A lone tryptophan sits among the leucines, glutamines and arginines of a helical surface on MobC, a bacterial plasmid mobilization relaxosome protein. That surface is the target for a series of antibody Fv designs.

Target sequence: MSNVKPANERQVKRINFRLDQTEYTKLKLSAETYGLTVSNYAKKLALNSKLQQPYFDHTATKELLLELSRQGTNLNQVARQLNQQPEMPQTAQLLAALQATREEYRKLWQQLQK

Starting design: VH: QVQLQESGPGLVKPSETLSLTCTVSGESVSGYYWHWVRQAPGKGLEWLGVIYDSGRTEYNTPFTSRLTISVDTSKNQFSLKLSSVTAADTAVYYCARENFPLFDHWGQGTLVTVSS VL: EIVLTQSPDFQSVTPKEKVTITCRASQSGVLIIHWYQQKPDQSPKLLIKHDNTLESGIPSRFSGSGSGTDFTLTINSLEAEDAATYYCQQIYGVHTTFGQGTKLEIK

The two are predicted to dock like this:
Amino acid sequence: MSNVKPANERQVKRINFRLDQTEYTKLKLSAETYGLTVSNYAKKLALNSKLQQPYFDHTATKELLLELSRQGTNLNQVARQLNQQPEMPQTAQLLAALQATREEYRKLWQQLQK
Amino acid sequence: QVQLQESGPGLVKPSETLSLTCTVSGESVSGYYWHWVRQAPGKGLEWLGVIYDSGRTEYNTPFTSRLTISVDTSKNQFSLKLSSVTAADTAVYYCARENFPLFDHWGQGTLVTVSS
Amino acid sequence: EIVLTQSPDFQSVTPKEKVTITCRASQSGVLIIHWYQQKPDQSPKLLIKHDNTLESGIPSRFSGSGSGTDFTLTINSLEAEDAATYYCQQIYGVHTTFGQGTKLEIK
Repeated sequence: MSNVKPANERQVKRINFRLDQTEYTKLKLSAETYGLTVSNYAKKLALNSKLQQPYFDHTATKELLLELSRQGTNLNQVARQLNQQPEMPQTAQLLAALQATREEYRKLWQQLQK
Repeated sequence: QVQLQESGPGLVKPSETLSLTCTVSGESVSGYYWHWVRQAPGKGLEWLGVIYDSGRTEYNTPFTSRLTISVDTSKNQFSLKLSSVTAADTAVYYCARENFPLFDHWGQGTLVTVSS
Repeated sequence: EIVLTQSPDFQSVTPKEKVTITCRASQSGVLIIHWYQQKPDQSPKLLIKHDNTLESGIPSRFSGSGSGTDFTLTINSLEAEDAATYYCQQIYGVHTTFGQGTKLEIK
């Protein structure tokens, strides 16, 4: 009986790329550290690497970040006004809602920068 | 006019905990984010961490095991504790206000020396 | 981690001359840079926000520019009180970093 792997599992495709001497030396030393050939180490890194796609292009993303900064500043001004009126009904609830909103703006900021 | 003032011991022995307080006057600590930044003698600014007015914190990676930032809204203060200090922790320590996302006000800074 | 590298580290300058300080980020991405001035024995002071917007009360001789990974602070006609150390700052996610600083002295 044959022990030949199915065609979709055979290693029949090849990728070639060039390195300068510094790049090759770094890759070789890294591969030796893990007990791998240079080829297997490079393949393992490439297959286990994860790329993140941006939500928008960099120009649109920067405009969104700048607008979030302006809106965050506005929320801080509202919080300042609420803090000056501690006797107003619902002041504590409104401050808590503003805190939650600013934290969501910071989370969106983080995502847009990725 | 918001003003920030750092206070605490200026001398701390190695292996002990550095403890500082920033007193905020002129405005409430609620509604802003509050940072600690330090500057070793002759060196640049190093961000340590932030506390949000909700009490949530984020720390610069080298400090995650040693740094605690807290806020006391009743005293209108926020604080820093840095454990297990060495001479490398000798610096001027600044507190700063973030008006999302900018540091628009800074304290005067306080020198803390770590020495036997 | 994003490292901000400023250039030059130090410059001795003559009053009324134009001074340019650069800030280069170690990674490409969507960066927004703020600039601070720190005079001897004083705390830092915000000069320029969002790459190129002057903070209230800052003289118009200061300007900021740049995009991508390369950012510049310019002082168009240096005055004696501008002798200070200048820092660029960025926020990436929840973490902030500062450049190493550029010290300006008056000749």

All structures and effects on binding here are computed predictions, not measurements. Numbering is sequential along each chain. Binder residues are marked VH or VL, and unmarked residues belong to MobC. Each design is built on and compared with the current lead, initially the starting design.

Q: VL V94, in CDR-L3, rests against R106. What verdict would you give VL V94Y for binding?

A: Favourable; predicted binding goes up, and this becomes the current lead. The tyrosine keeps the R106 contact and adds Q110, probably because its ring can span a helical turn that valine cannot.

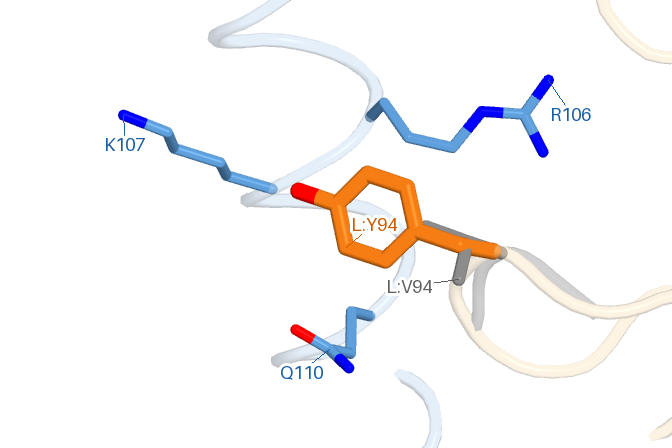
VL V94Y beside R106, K107 and Q110, with the old side chain gray, the new one orange and target residues blue. The close-ups each come from a single predicted structure, whose polar contacts are dashed; the description keeps to bonds found in a majority of the models.

Q: VH Y33 lies against R106, VL G29 grazes H58 and Q113, and VL I91 makes a backbone hydrogen bond to Q113. Could VH Y33D, VL G29V and VL I91Y together weaken the interaction?

A: Unlikely; they are predicted to strengthen it greatly, and all three are carried forward. VH D33 forms salt bridges with R102 and R106, VL V29 contacts Q113, and VL Y91 adds packing and a backbone hydrogen bond with W109. Charge pairing and covering the tryptophan are both plausible benefits, but no single change can take the credit.

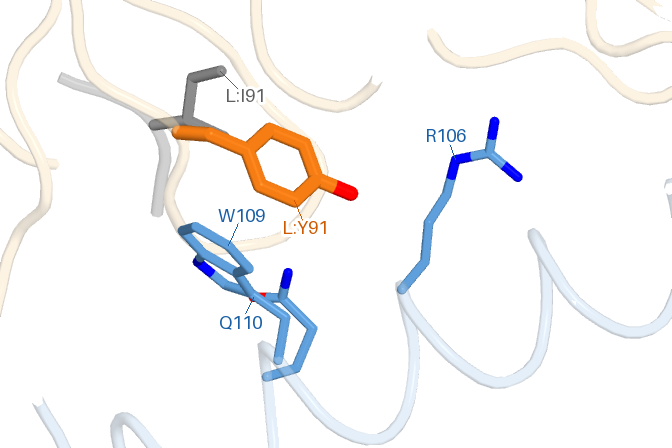
VL I91Y with R106, W109 and Q110.

Q: VL Y94 covers R106 and Q110. Would you rate VL Y94T positive, negative or null for affinity?

A: Negative, the prediction says. Threonine only brushes Q110 and loses R106, suggesting that a short, branched side chain lacks the reach.

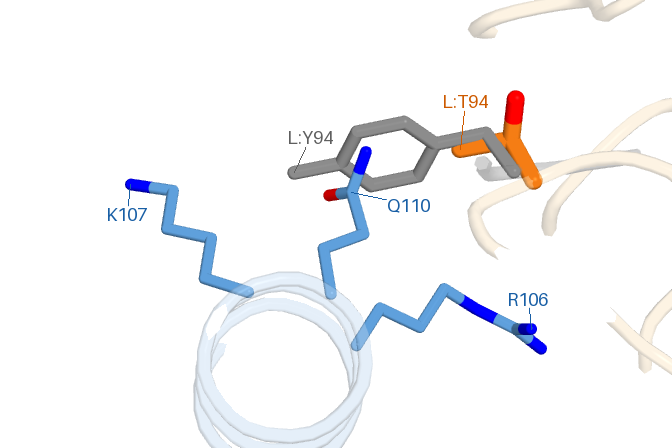
VL Y94T near R106, K107 and Q110.

Q: VH D53, in CDR-H2, touches Q99. What happens to binding in the VH D53F design?

A: It is expected to go down. Phenylalanine contacts A79, L98, Q99 and R102, but VH Y32 loses its hold on A79 and R80. The ring may compete for space, and it also removes a negative charge near R102.

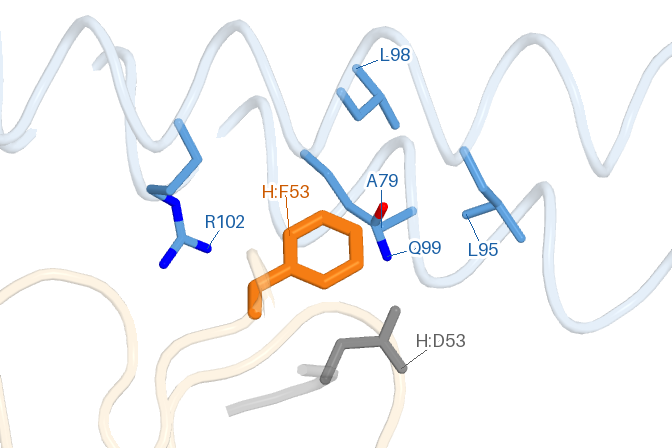
VH D53F among A79, L95, L98, Q99 and R102.

Q: VH G31, in CDR-H1, hydrogen-bonds through its backbone to R102. Does VH G31I gain or lose affinity?

A: It loses predicted affinity. Isoleucine keeps that bond and meets A79 and N83, while VH S28 and VH S30 lose N83 and VH Y32 loses A79. The added side chain seems to displace its loop neighbours.

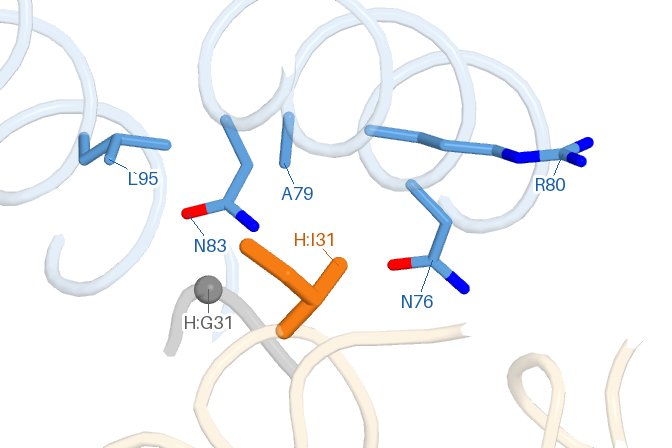
VH G31I with N76, A79, R80, N83 and L95.

Q: VL Y94 lies along R106 and Q110. After VL Y94W, does binding go down?

A: Yes, modelled binding falls sharply. Tryptophan reaches E103, R106 and K107 and hydrogen-bonds to Q110, but VH Y32 parts from A79 and R80, and VH D33 from R102. The larger ring may shift how the whole Fv sits.

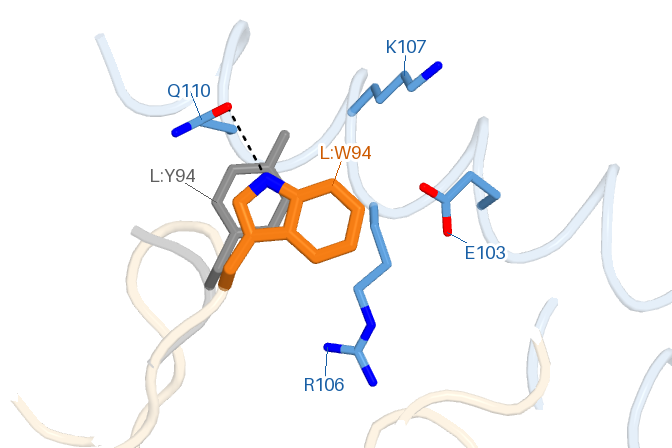
VL Y94W beside E103, R106, K107 and Q110.

Q: VH G31 bonds to R102, VH P101 in CDR-H3 touches S69 and W109, and VL Y91 engages W109 and Q113. What is your verdict on combining VH G31F, VH P101M and VL Y91I?

A: Strongly unfavourable; computed binding drops. VH F31 meets A79 and L95 as its neighbours lose contacts with A79 and N83. VH M101 trades S69 for R106, and VL I91 gives up W109. Crowding in CDR-H1 and poorer cover of the tryptophan could both contribute, though the effects cannot be separated.

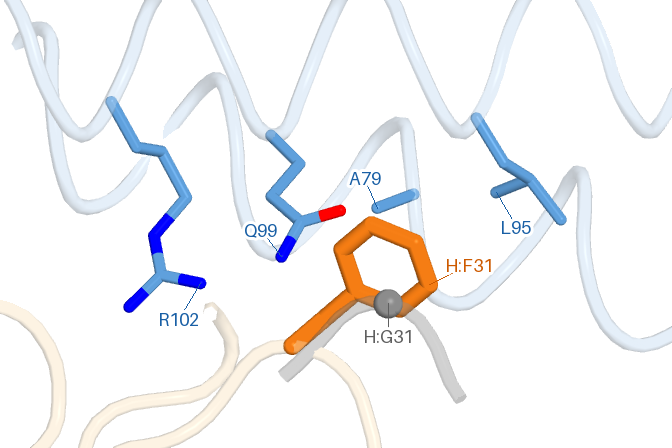
VH G31F with A79, L95, Q99 and R102.

Q: VH G31 offers R102 only a backbone hydrogen bond. Could VH G31L weaken the interaction?

A: Yes, it is predicted to weaken it greatly. Leucine presses against A79, R80 and N83, and the same neighbouring contacts disappear as with isoleucine. The loop probably needs the small size or backbone freedom of glycine.

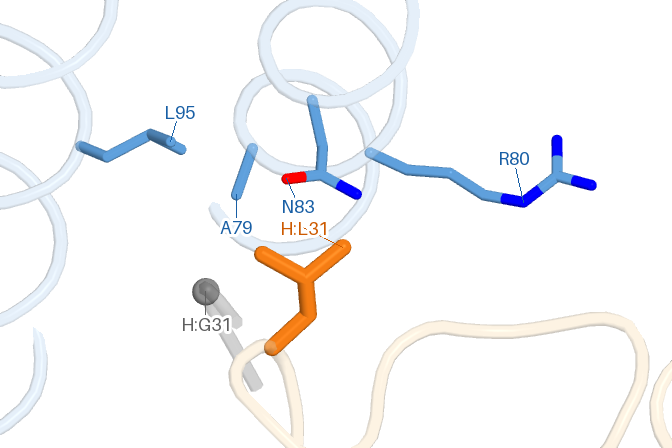
VH G31L near A79, R80, N83 and L95.

Q: VH Y32 sits against N76 and A79 and hydrogen-bonds to the R80 backbone. Is VH Y32H positive, negative or null for affinity?

A: Negative, by a large predicted margin. Histidine only skims the site, apparently too short to replace the tyrosine's packing and hydrogen bond. VH E98 also loses its bond to N76, and VH R97 ends up near the like charge of R80.

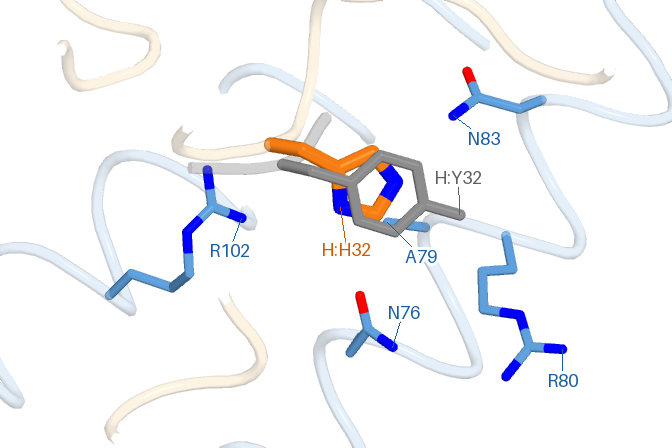
VH Y32H with N76, A79, R80, N83 and R102.

Q: VL T96, in CDR-L3, has no consistent contact with MobC. What happens to binding with VL T96F?

A: It is expected to go up, and this design becomes the current lead. Phenylalanine also stays off the target. Elsewhere, VL Y91 gains a hydrogen bond to Q110 and VH D33 loses its salt bridge to R102. The ring might support the loop from within, but the contacts do not clearly explain the gain.

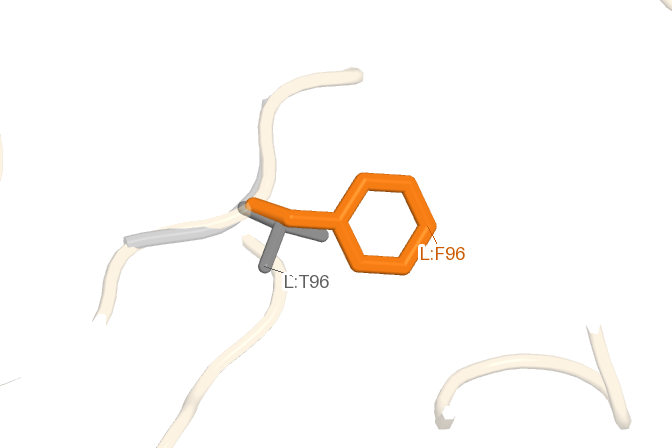
VL T96F, with no target residue close enough to draw.

Q: VL G93 makes a backbone hydrogen bond to Q110. Does VL G93N gain or lose affinity?

A: Neither; predicted affinity is about the same, so glycine stays. Asparagine preserves the bond, which presumably depends little on the side chain.

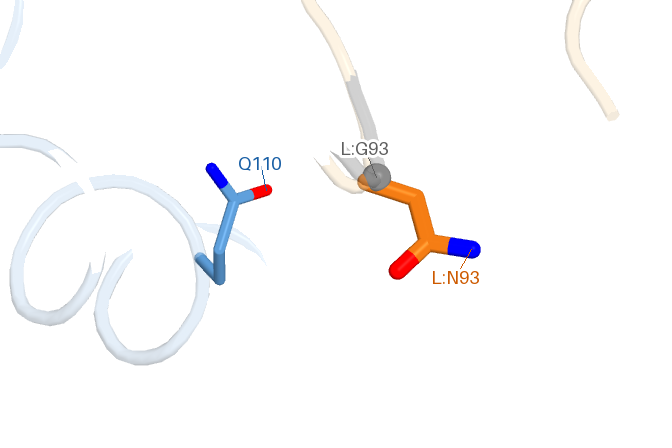
VL G93N beside Q110.

Q: VH G31 bonds to R102, VL Y92 touches Q113, and VL Y94 engages R106 and Q110. After VH G31F, VL Y92V and VL Y94A, does binding go down?

A: Yes, computed binding goes down steeply. VL V92 still touches Q113, but VL A94 loses R106 and hardly reaches Q110. VH F31 contacts a broad patch including L75, A79 and L98, while VH S30 and VH Y32 lose hydrogen bonds. This resembles earlier losses at VH 31 and VL 94, although no change is isolated here.

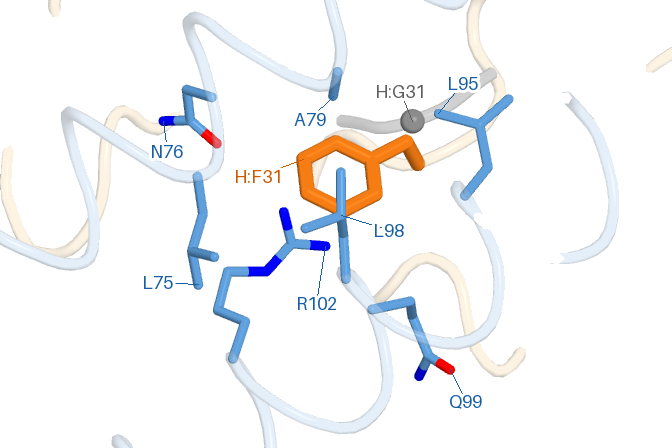
VH G31F among L75, N76, A79, L95, L98, Q99 and R102.

Q: VL L31, in CDR-L1, hydrogen-bonds through its backbone to K62. What verdict would you give VL L31I?

A: Neutral; modelled binding is roughly flat, and leucine is retained. The backbone bond survives, so side-chain branching probably matters little here.

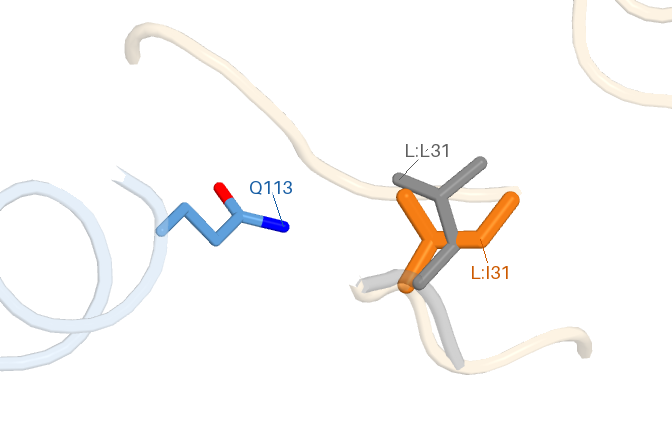
VL L31I with Q113.

Q: VL S28 makes only glancing contact with H58. Could VL S28Q weaken the interaction?

A: Unlikely; it is predicted to stay similar, and the change is not kept. Glutamine finds no lasting partner, as suits a peripheral position. New VH contacts with E103 and R106 bring no evident benefit.

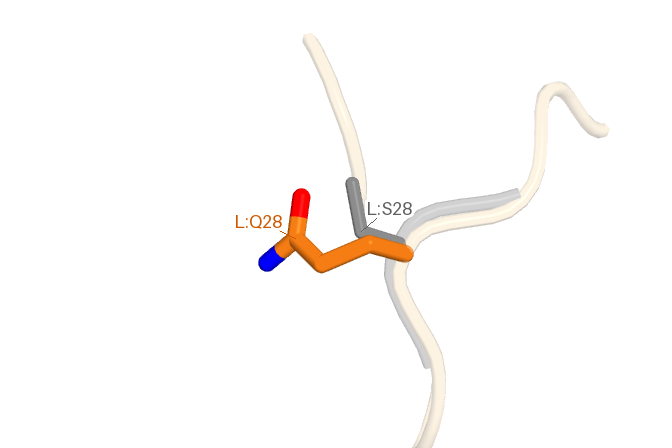
VL S28Q, with no target residue near enough to show.

Q: VH S30 makes a backbone hydrogen bond to N83. Would you rate VH S30Q positive, negative or null for affinity?

A: Most likely null, by prediction, so serine stays. Glutamine makes the same bond, suggesting that the main chain does the work.

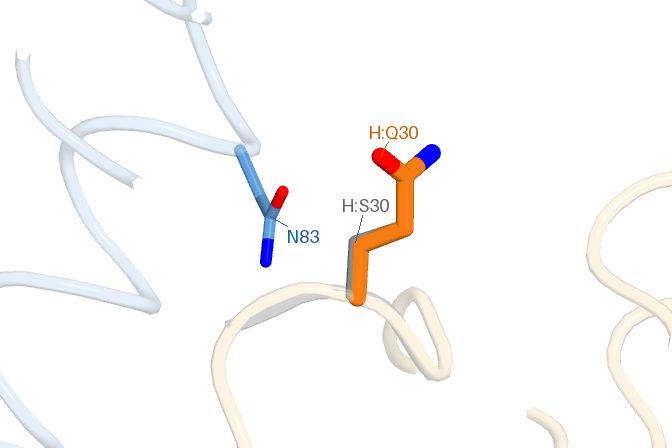
VH S30Q beside N83.

Q: VL I32 nestles against K62, L65, L66 and W109. What happens to binding with VL I32V?

A: It is expected to stay about level, and the current lead stands. Valine loses K62 but keeps both leucines and the tryptophan, while VH F100 picks up L68. The smaller side chain appears sufficient for this hydrophobic patch.

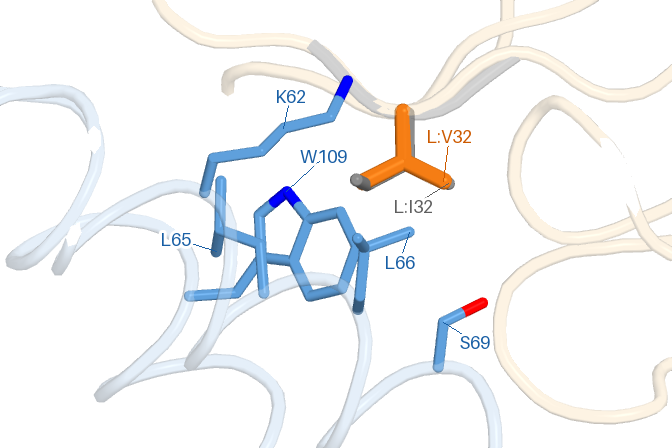
VL I32V with K62, L65, L66, S69 and W109.

The best design overall carries VH Y33D with VL G29V, I91Y, V94Y and T96F. It is predicted to bind far better than the start, and its interface is modelled with confidence.

Final design: VH: QVQLQESGPGLVKPSETLSLTCTVSGESVSGYDWHWVRQAPGKGLEWLGVIYDSGRTEYNTPFTSRLTISVDTSKNQFSLKLSSVTAADTAVYYCARENFPLFDHWGQGTLVTVSS VL: EIVLTQSPDFQSVTPKEKVTITCRASQSVVLIIHWYQQKPDQSPKLLIKHDNTLESGIPSRFSGSGSGTDFTLTINSLEAEDAATYYCQQYYGYHFTFGQGTKLEIK

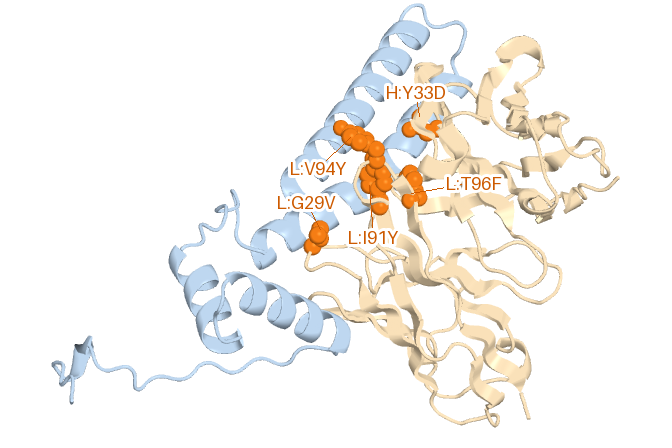
The whole final complex, with MobC pale blue, the binder pale orange and side chains that differ from the start as orange spheres.

The predictions favour a binder that surrounds W109 with aromatic and nonpolar side chains: VH F100, VH P101, VL Y91, and isoleucine or valine at VL 32. Opposite charges flank that centre, with VH D33 at R106, VH R56 at E103 and VL D51 at K62. Most of these roles are read from the modelled structure alone, and VH D33, VL V29 and VL Y91 are supported as a group.

Single changes give firmer guidance. They favour tyrosine at VL 94 across R106 and Q110, tyrosine at VH 32 against N76, A79 and R80, glycine at VH 31, aspartate over phenylalanine at VH 53, and phenylalanine at VL 96 away from the target. VH 30, VL 28, VL 31 and VL 93 tolerate the substitutions tried. The predictions argue against shrinking or enlarging VL Y94, shortening VH Y32, or adding bulk at VH 31 or VH 53, where new hydrophobic contacts come at the expense of those CDR-H1 already makes.